Tuning a nanobody against a bacterial copper chaperone

The target is a copper chaperone from the bacterium Nitrosomonas, or possibly one domain of it, a small protein of the kind that carries copper ions inside cells. The binder is a nanobody, a single antibody domain that mostly grips its target through three loops, CDR1 to CDR3. Below, changes are tried in turn, each on the best design so far, called the incumbent. The structures and the outcomes are all computer predictions, judged at the binding interface; nothing here was measured in a lab.

Target sequence: MIQTTLIKIGGMTCMGCVKSIQTILDGTSGINQVEISLDQALATIQHDPAIVDVDQLKAIIEDTGFEIINE
Starting nanobody: EVQLQESGGGLVQAGGSLRLSCAASGSISKYGLAGWYRQAPGKQREVVAVITLRGRPSYVDSVKGRFTISRDNAKNTVYLQMNSLKPEDTAVYYCNVLSPGDDDGDEWGKGTLVTVSS

Predicted structure:
């Protein structure tokens, strides 16, 4: 089943950062679709949690050196 | 702020291989992302491959299975192994490293030209 998860990412200041994070997420098994908004600092991720859960998504993003913003 | 220099480009026949290197003037271990990008004449610069600090690679579909990105943090170097090259891979190839908040300008080096002949 597909779940939509919103993750706010700190430190994204240009489209190069957005495109690179997009490429990493797009290459991850279990992710169906990724939309990243630079203006909102927000990644909207459609994924199958049986393949990649929310904690794994956050770890992938944190491995890039960008911070997860908890709200 | 490290300085990056790309090398390893050249002229190669279709089906051939090249290995690009991106040497940094200082430590790249604090940059969570490293990547290779390319710009063909008259086109916008596009992502080719990215690799995280832990070594997780990701590729655009057009190069999957043919290109391999790697990074050697001890040598402050990023590599792109390009196999099964096609004429459509012809471009100037650039490397970059990214960290949060440091990307105020789109300053790119000269790149390294890869020309793939049919």
């Amino acid at each position: 089943m597909i779940q939509t998860t919103l993750i706010k990412i700190g430190g994204m200041t240009c489209m190069g950062c957005v495109k690179s994070i997009q490429t990493i997420l797009d290459g991850t098994s279990g992710i169906n679709q990724v939309e990243i908004s630079l203006d909102q600092a927000l990644a909207t991720i459609q994924h199958d949690p049986a393949i990649v859960d929310v904690d794994q998504l956050k770890a992938i993003i944190e491995d890039t050196g960008f911070e997860i913003i908890n709200e | 702020e490290v300085q990056l220099q790309e090398s390893g480009g050249g002229l190669v026949q279709a089906g051939g291989s090249l290995r690009l290197s991106c040497a940094a003037s200082g430590s790249i271990s604090k940059y969570g992302l490293a990547g290779w990008y390319r710009q063909a004449p008259g086109k916008q610069r596009e992502v080719v491959a990215v690799i995280t600090l832990r070594g997780r690679p990701s590729y655009v579909d057009s190069v999957k299975g043919r290109f391999t990105i790697s990074r050697d943090n001890a040598k402050n170097t990023v590599y792109l192994q390009m196999n099964s090259l096609k004429p459509e891979d012809t471009a100037v190839y650039y490397c970059n490293v990214l960290s949060p908040g440091d990307d105020d300008g789109d300053e790119w080096g000269k790149g390294t030209l890869v020309t793939v002949s049919s």

Residues are counted straight along each chain, not by an antibody scheme. The nanobody sits over the target's G10–C14 loop, the helix running from G16 to I24, and the stretch from I60 to F66. Much of this surface is greasy (I24, I60, F66) or small (G11, G16), with one prominent acid, D63. In the starting model, the binder's L33, V50 and S58 lie near I24, T52 and R54 reach D63, and the CDR3 residues L98, P100 and G101 cover the glycine-rich loop and F66.

The first mutant combined V to L at position 50 in CDR2 with D to W at position 103 in CDR3. It is predicted to bind more weakly, so the starting design stayed the incumbent. V50 had rested against the target's S20 and I24, while D103 only grazed T13. The mutant's pose was too uncertain to show new contacts. Leucine is as greasy as valine but larger, so a tight fit at position 50 is one possible reason.

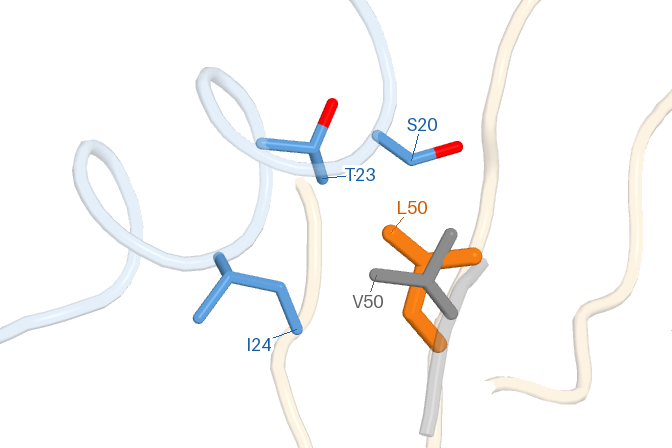
V to L at position 50, near target residues S20, T23 and I24, with the old side chain in gray, the new one in orange and the target in blue. Throughout, dashed lines are the polar contacts of just the one model drawn; a bond that most other predictions lack is treated as absent in the text.

The second mutant carried L to H at position 53, L to N at position 98 and P to M at position 100. Predicted binding is reduced, and the incumbent stood. L53 had no lasting contact to lose, but L98 had covered G16 and C17, and P100 had touched G11, G65 and F66. With no dependable pose, the blame can't be divided. Swapping greasy L98 for polar asparagine probably didn't help.

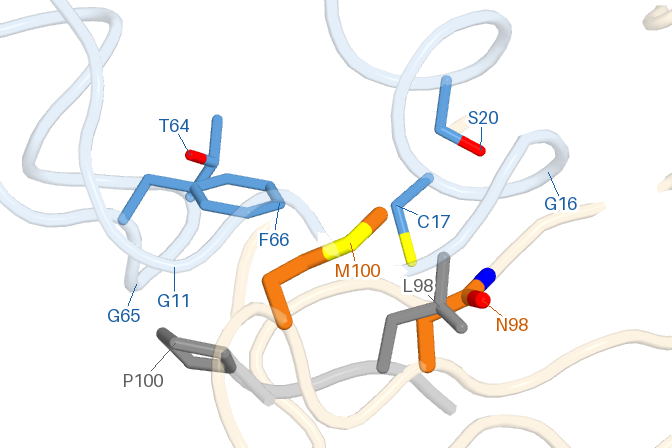
L to N at position 98 and P to M at position 100, with target residues including G11, C17 and F66.

Next came two neighbors in CDR2: P to A at position 57 and S to G at position 58. Predicted affinity increases by a large margin, and this mutant became the incumbent. S58 had leaned on I24; G58 only skims T23 and I24, and A57 makes a light touch on I24. Meanwhile T52 and R56 settled against I24, and R56 also reached I60. Perhaps the smaller side chains let their neighbors come closer, though the two changes were not tested apart.

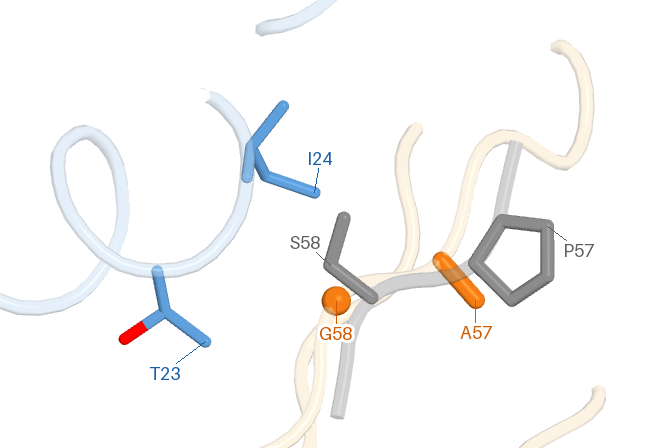
P to A at position 57 and S to G at position 58, beside target residues T23 and I24.

The next mutant had T to H at position 52 and D to N at position 102. It is a far poorer predicted binder, and the incumbent was kept. T52 had been touching I24, D63 and T64 and hydrogen-bonding to D63, while the backbone of D102 bonded to T13. No trustworthy pose shows what replaced them. Histidine is much bulkier than threonine, which may not suit so closely packed a spot.

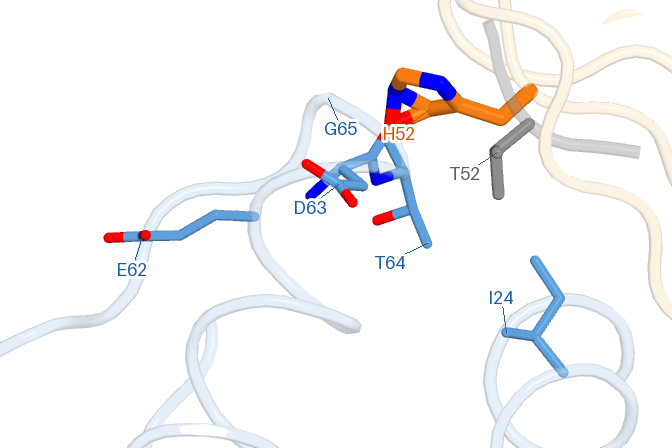
T to H at position 52, with target residues including I24, D63 and T64.

Three loops changed at once in the following mutant: L to F at position 33, R to N at position 56 and G to E at position 101. Predicted binding is greatly reduced, leaving the incumbent in place. L33 had lain on T64 and F66, R56 on I24 and I60, and G101 had paired backbone to backbone with G11. The model could not settle on a pose. Asparagine is shorter than arginine, so it may not span both isoleucines.

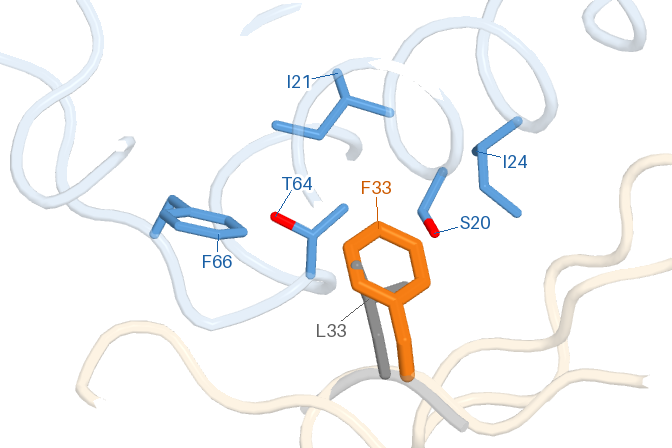
L to F at position 33, with target residues including S20, I24, T64 and F66.

Then G to E at position 32, G to H at position 58 and T at position 101 in place of G were tried together. This mutant is expected to bind much more weakly, and the incumbent held. G32 had lightly touched D63, T64 and G65, G58 had skimmed T23 and I24, and G101 had kept its backbone bond to G11. The new arrangement is unclear, but a glutamate close to the acidic D63 would plausibly be repelled.

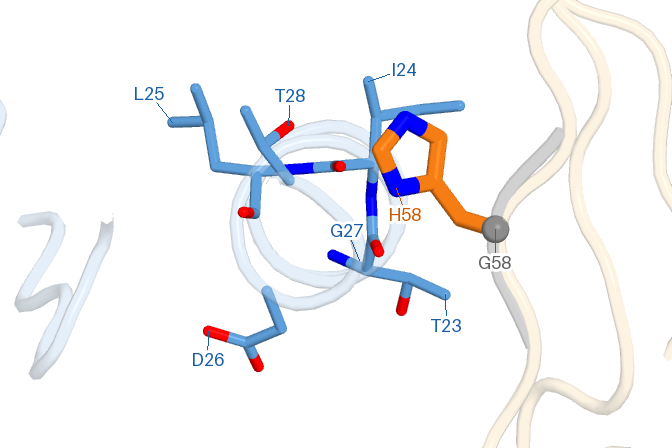
G to H at position 58, laid onto the earlier design's pose near target residues T23 and I24.

Another triple mutant made L to T at position 33, R to L at position 56 and G to L at position 101. These changes are expected to hurt badly, and the incumbent was unchanged. The same three contacts were at stake as in the F33 mutant: L33 on T64 and F66, R56 on the two isoleucines, and G101 with G11. Again the pose was unreliable. Threonine offers less greasy surface to F66 than leucine does, a likely but unproven cost.

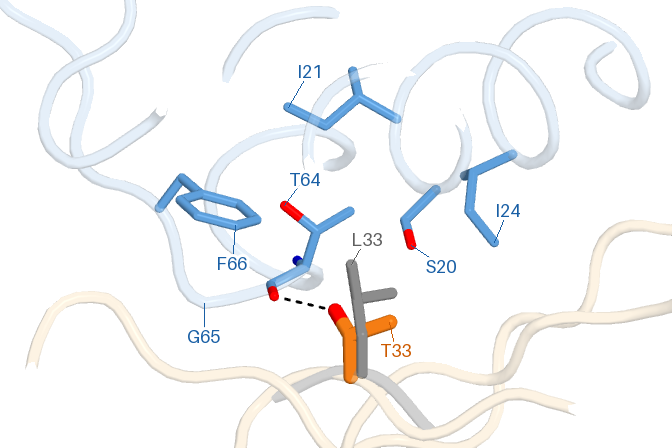
L to T at position 33, with target residues including S20, I24, T64 and F66.

The next mutant paired T to D at position 52 with Y to H at position 59. Predicted affinity decreases sharply, so the incumbent remained. Y59 had only grazed T23, whereas T52 was central, touching I24, D63 and T64 and hydrogen-bonding to D63. No firm pose emerged, but an aspartate facing the target's own aspartate puts two negative charges together, a probable source of trouble.

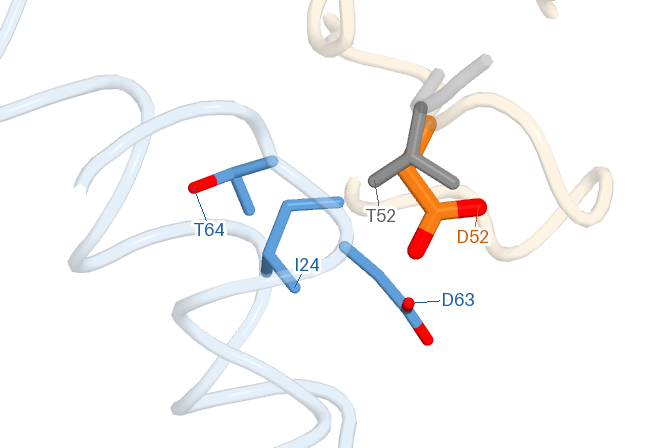
T to D at position 52, beside target residues I24, D63 and T64.

Two CDR3 changes followed, P to Y at position 100 and D to P at position 102. The mutant is predicted to bind more weakly and was set aside. Y100 still covered G65 and F66 and added E67, but left G11. P102 lost the backbone bond to T13, and G101 lost its bond to G11. V47 also let go of K19, and D104 of C14. Proline's backbone has no N–H, so it has less to offer for such bonding.

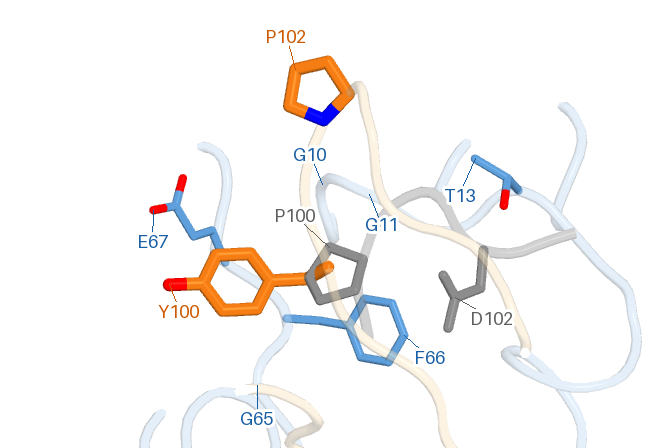
P to Y at position 100 and D to P at position 102, with target residues including G11, T13, F66 and E67.

G to Q at position 32 and T to Y at position 52 came next. This too is a far poorer predicted binder, and the incumbent carried on. G32 had made only light contact with D63, T64 and G65, while T52 had its hydrogen bond to D63 and its contacts with I24 and T64. The pose was again unresolved. Both new side chains are much larger than the old, so crowding is a reasonable guess.

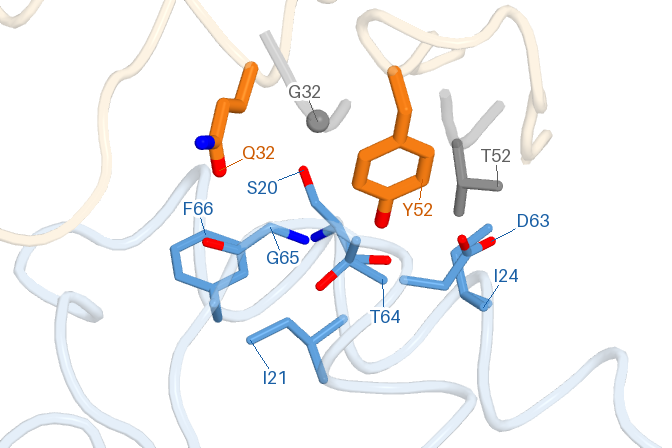
G to Q at position 32 and T to Y at position 52, with target residues including I24, D63, T64 and F66.

In the next mutant, S to R at position 99 joined G to W at position 101. Predicted binding is improved, and this became the new incumbent. W101 kept the backbone bond to G11 and laid its side chain against that glycine, while R99 touched F66 as lightly as S99 had. D104 lost its contact with C14 and its hydrogen bond to the backbone of G16. The broad tryptophan ring may more than repay that loss.

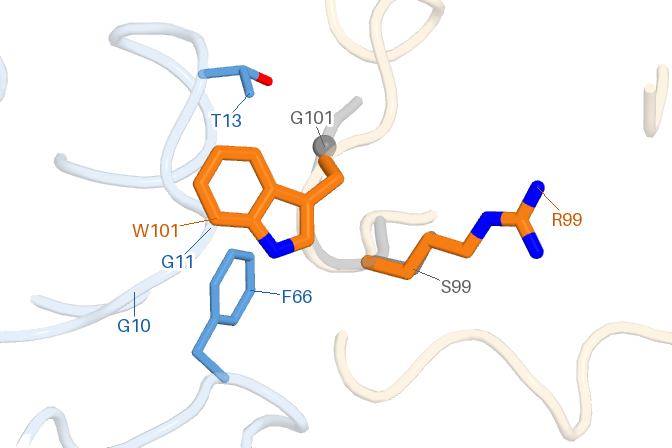
S to R at position 99 and G to W at position 101, with target residues including G11, T13 and F66.

P to F at position 100 was then combined with D to N at position 106. Predicted binding is much reduced, and the W101 design stayed the incumbent. F100 kept G65 and F66 but lost G11, and N106 merely grazed C14, where D106 had rested firmly. D103 gained a hydrogen bond to T13, yet the backbone bond from D102 to T13 disappeared, as did L98's contact with C17 and V47's with K19. The bulkier ring may have pushed the loop out of place.

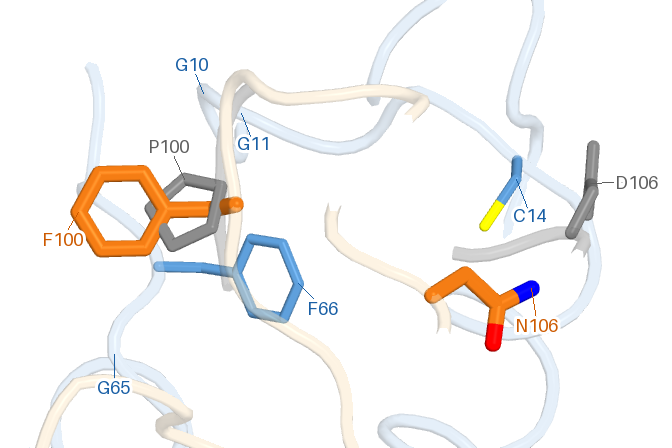
P to F at position 100 and D to N at position 106, with target residues including G11, C14 and F66.

The next pair was L to Y at position 33 and A to S at position 57. The mutant is predicted to bind far more weakly, and the incumbent was retained. Y33 swapped T64 and F66 for S20, gaining a hydrogen bond to its backbone, but Y37 lost its own bond to S20 and V47 its contact with T23. S57 touched I24 as slightly as A57 had. The new polar bond seems not to have made up for the lost greasy contact.

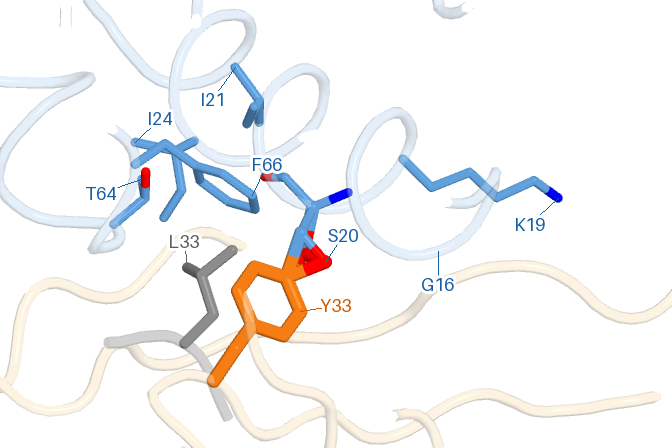
L to Y at position 33, with target residues including S20, I24, T64 and F66.

Two changes to alanine followed, G to A at position 32 and R to A at position 54. Predicted affinity decreases, and the incumbent kept its place. A32 still brushed T64 and G65 but no longer D63. R54 had rested on D63, which A54 only grazes, and T52 lost its contact with I24. Alanine has neither charge nor a hydrogen-bonding side chain to offer the acid, which may explain part of the drop.

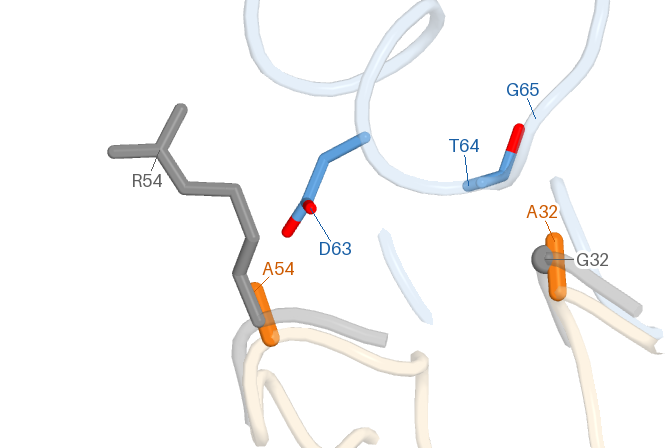
G to A at position 32 and R to A at position 54, beside target residues D63, T64 and G65.

V to N at position 50 and D to Y at position 102 were tried next. This is a poorer predicted binder, so the incumbent stood. On paper it looked promising: N50 hydrogen-bonded to S20, L33 gained S20 and I24, and Y102 kept the backbone bond to T13. Only N50's contact with T23 was lost, so the contacts don't really explain the result. A polar side chain against greasy I24 may carry a cost.

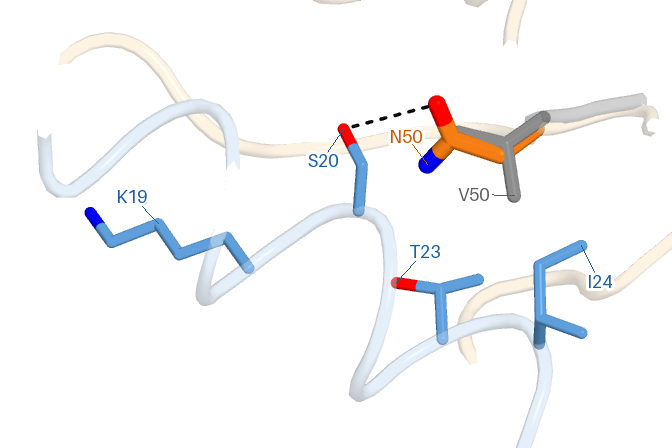
V to N at position 50, with target residues K19, S20, T23 and I24.

The next mutant combined L to N at position 53, R to T at position 54 and D to L at position 102. It is predicted to bind more tightly and replaced the incumbent. T54 rests on D63 as R54 did and adds a hydrogen bond to it. N53 still only grazes D63, L102 keeps the backbone bond to T13, and L33 gains I24. The new bond to D63 is a plausible contributor, but the three changes were never separated.

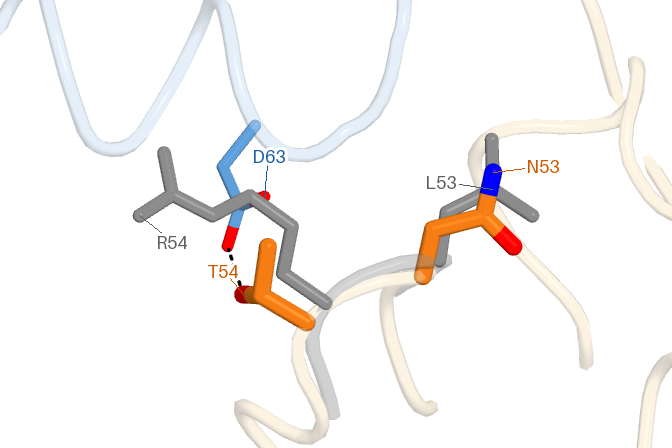
L to N at position 53 and R to T at position 54, beside target residue D63.

That mutant is the overall best, with predicted binding far better than the starting design's.

Final nanobody: EVQLQESGGGLVQAGGSLRLSCAASGSISKYGLAGWYRQAPGKQREVVAVITNTGRAGYVDSVKGRFTISRDNAKNTVYLQMNSLKPEDTAVYYCNVLRPWLDDGDEWGKGTLVTVSS

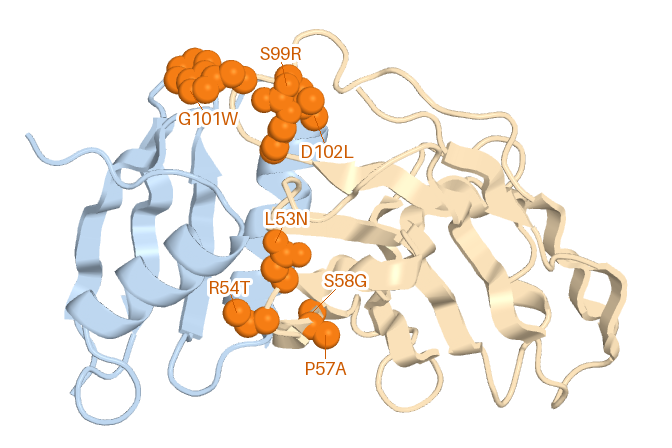
The whole final complex, with the target in pale blue, the binder in pale orange and the side chains that differ from the start as orange spheres.

What do the predictions favor against this target? Around D63, they favor compact, neutral polar side chains that can hydrogen-bond. Threonine does this at positions 52 and 54, and R56 adds a salt bridge in the final model while lying along I24 and I60. Histidine, aspartate and tyrosine at position 52 all came with large predicted losses, and acids near D63 look especially risky.

Over the helix, leucine at position 33 and valine at position 50 suit the greasy patch around I24. Every replacement tried there ranked worse, though always alongside another change. Small residues at positions 57 and 58 seem to leave room for their neighbors.

In CDR3, the predictions favor keeping P100 against G11, G65 and F66, since methionine, tyrosine and phenylalanine all ranked worse in combination. Tryptophan at position 101 is favored, with its backbone bond to G11 intact; glutamate, threonine and leucine there all appeared in much weaker predicted binders. Position 102 works through its backbone, so its side chain looks more open to change, but proline is best avoided.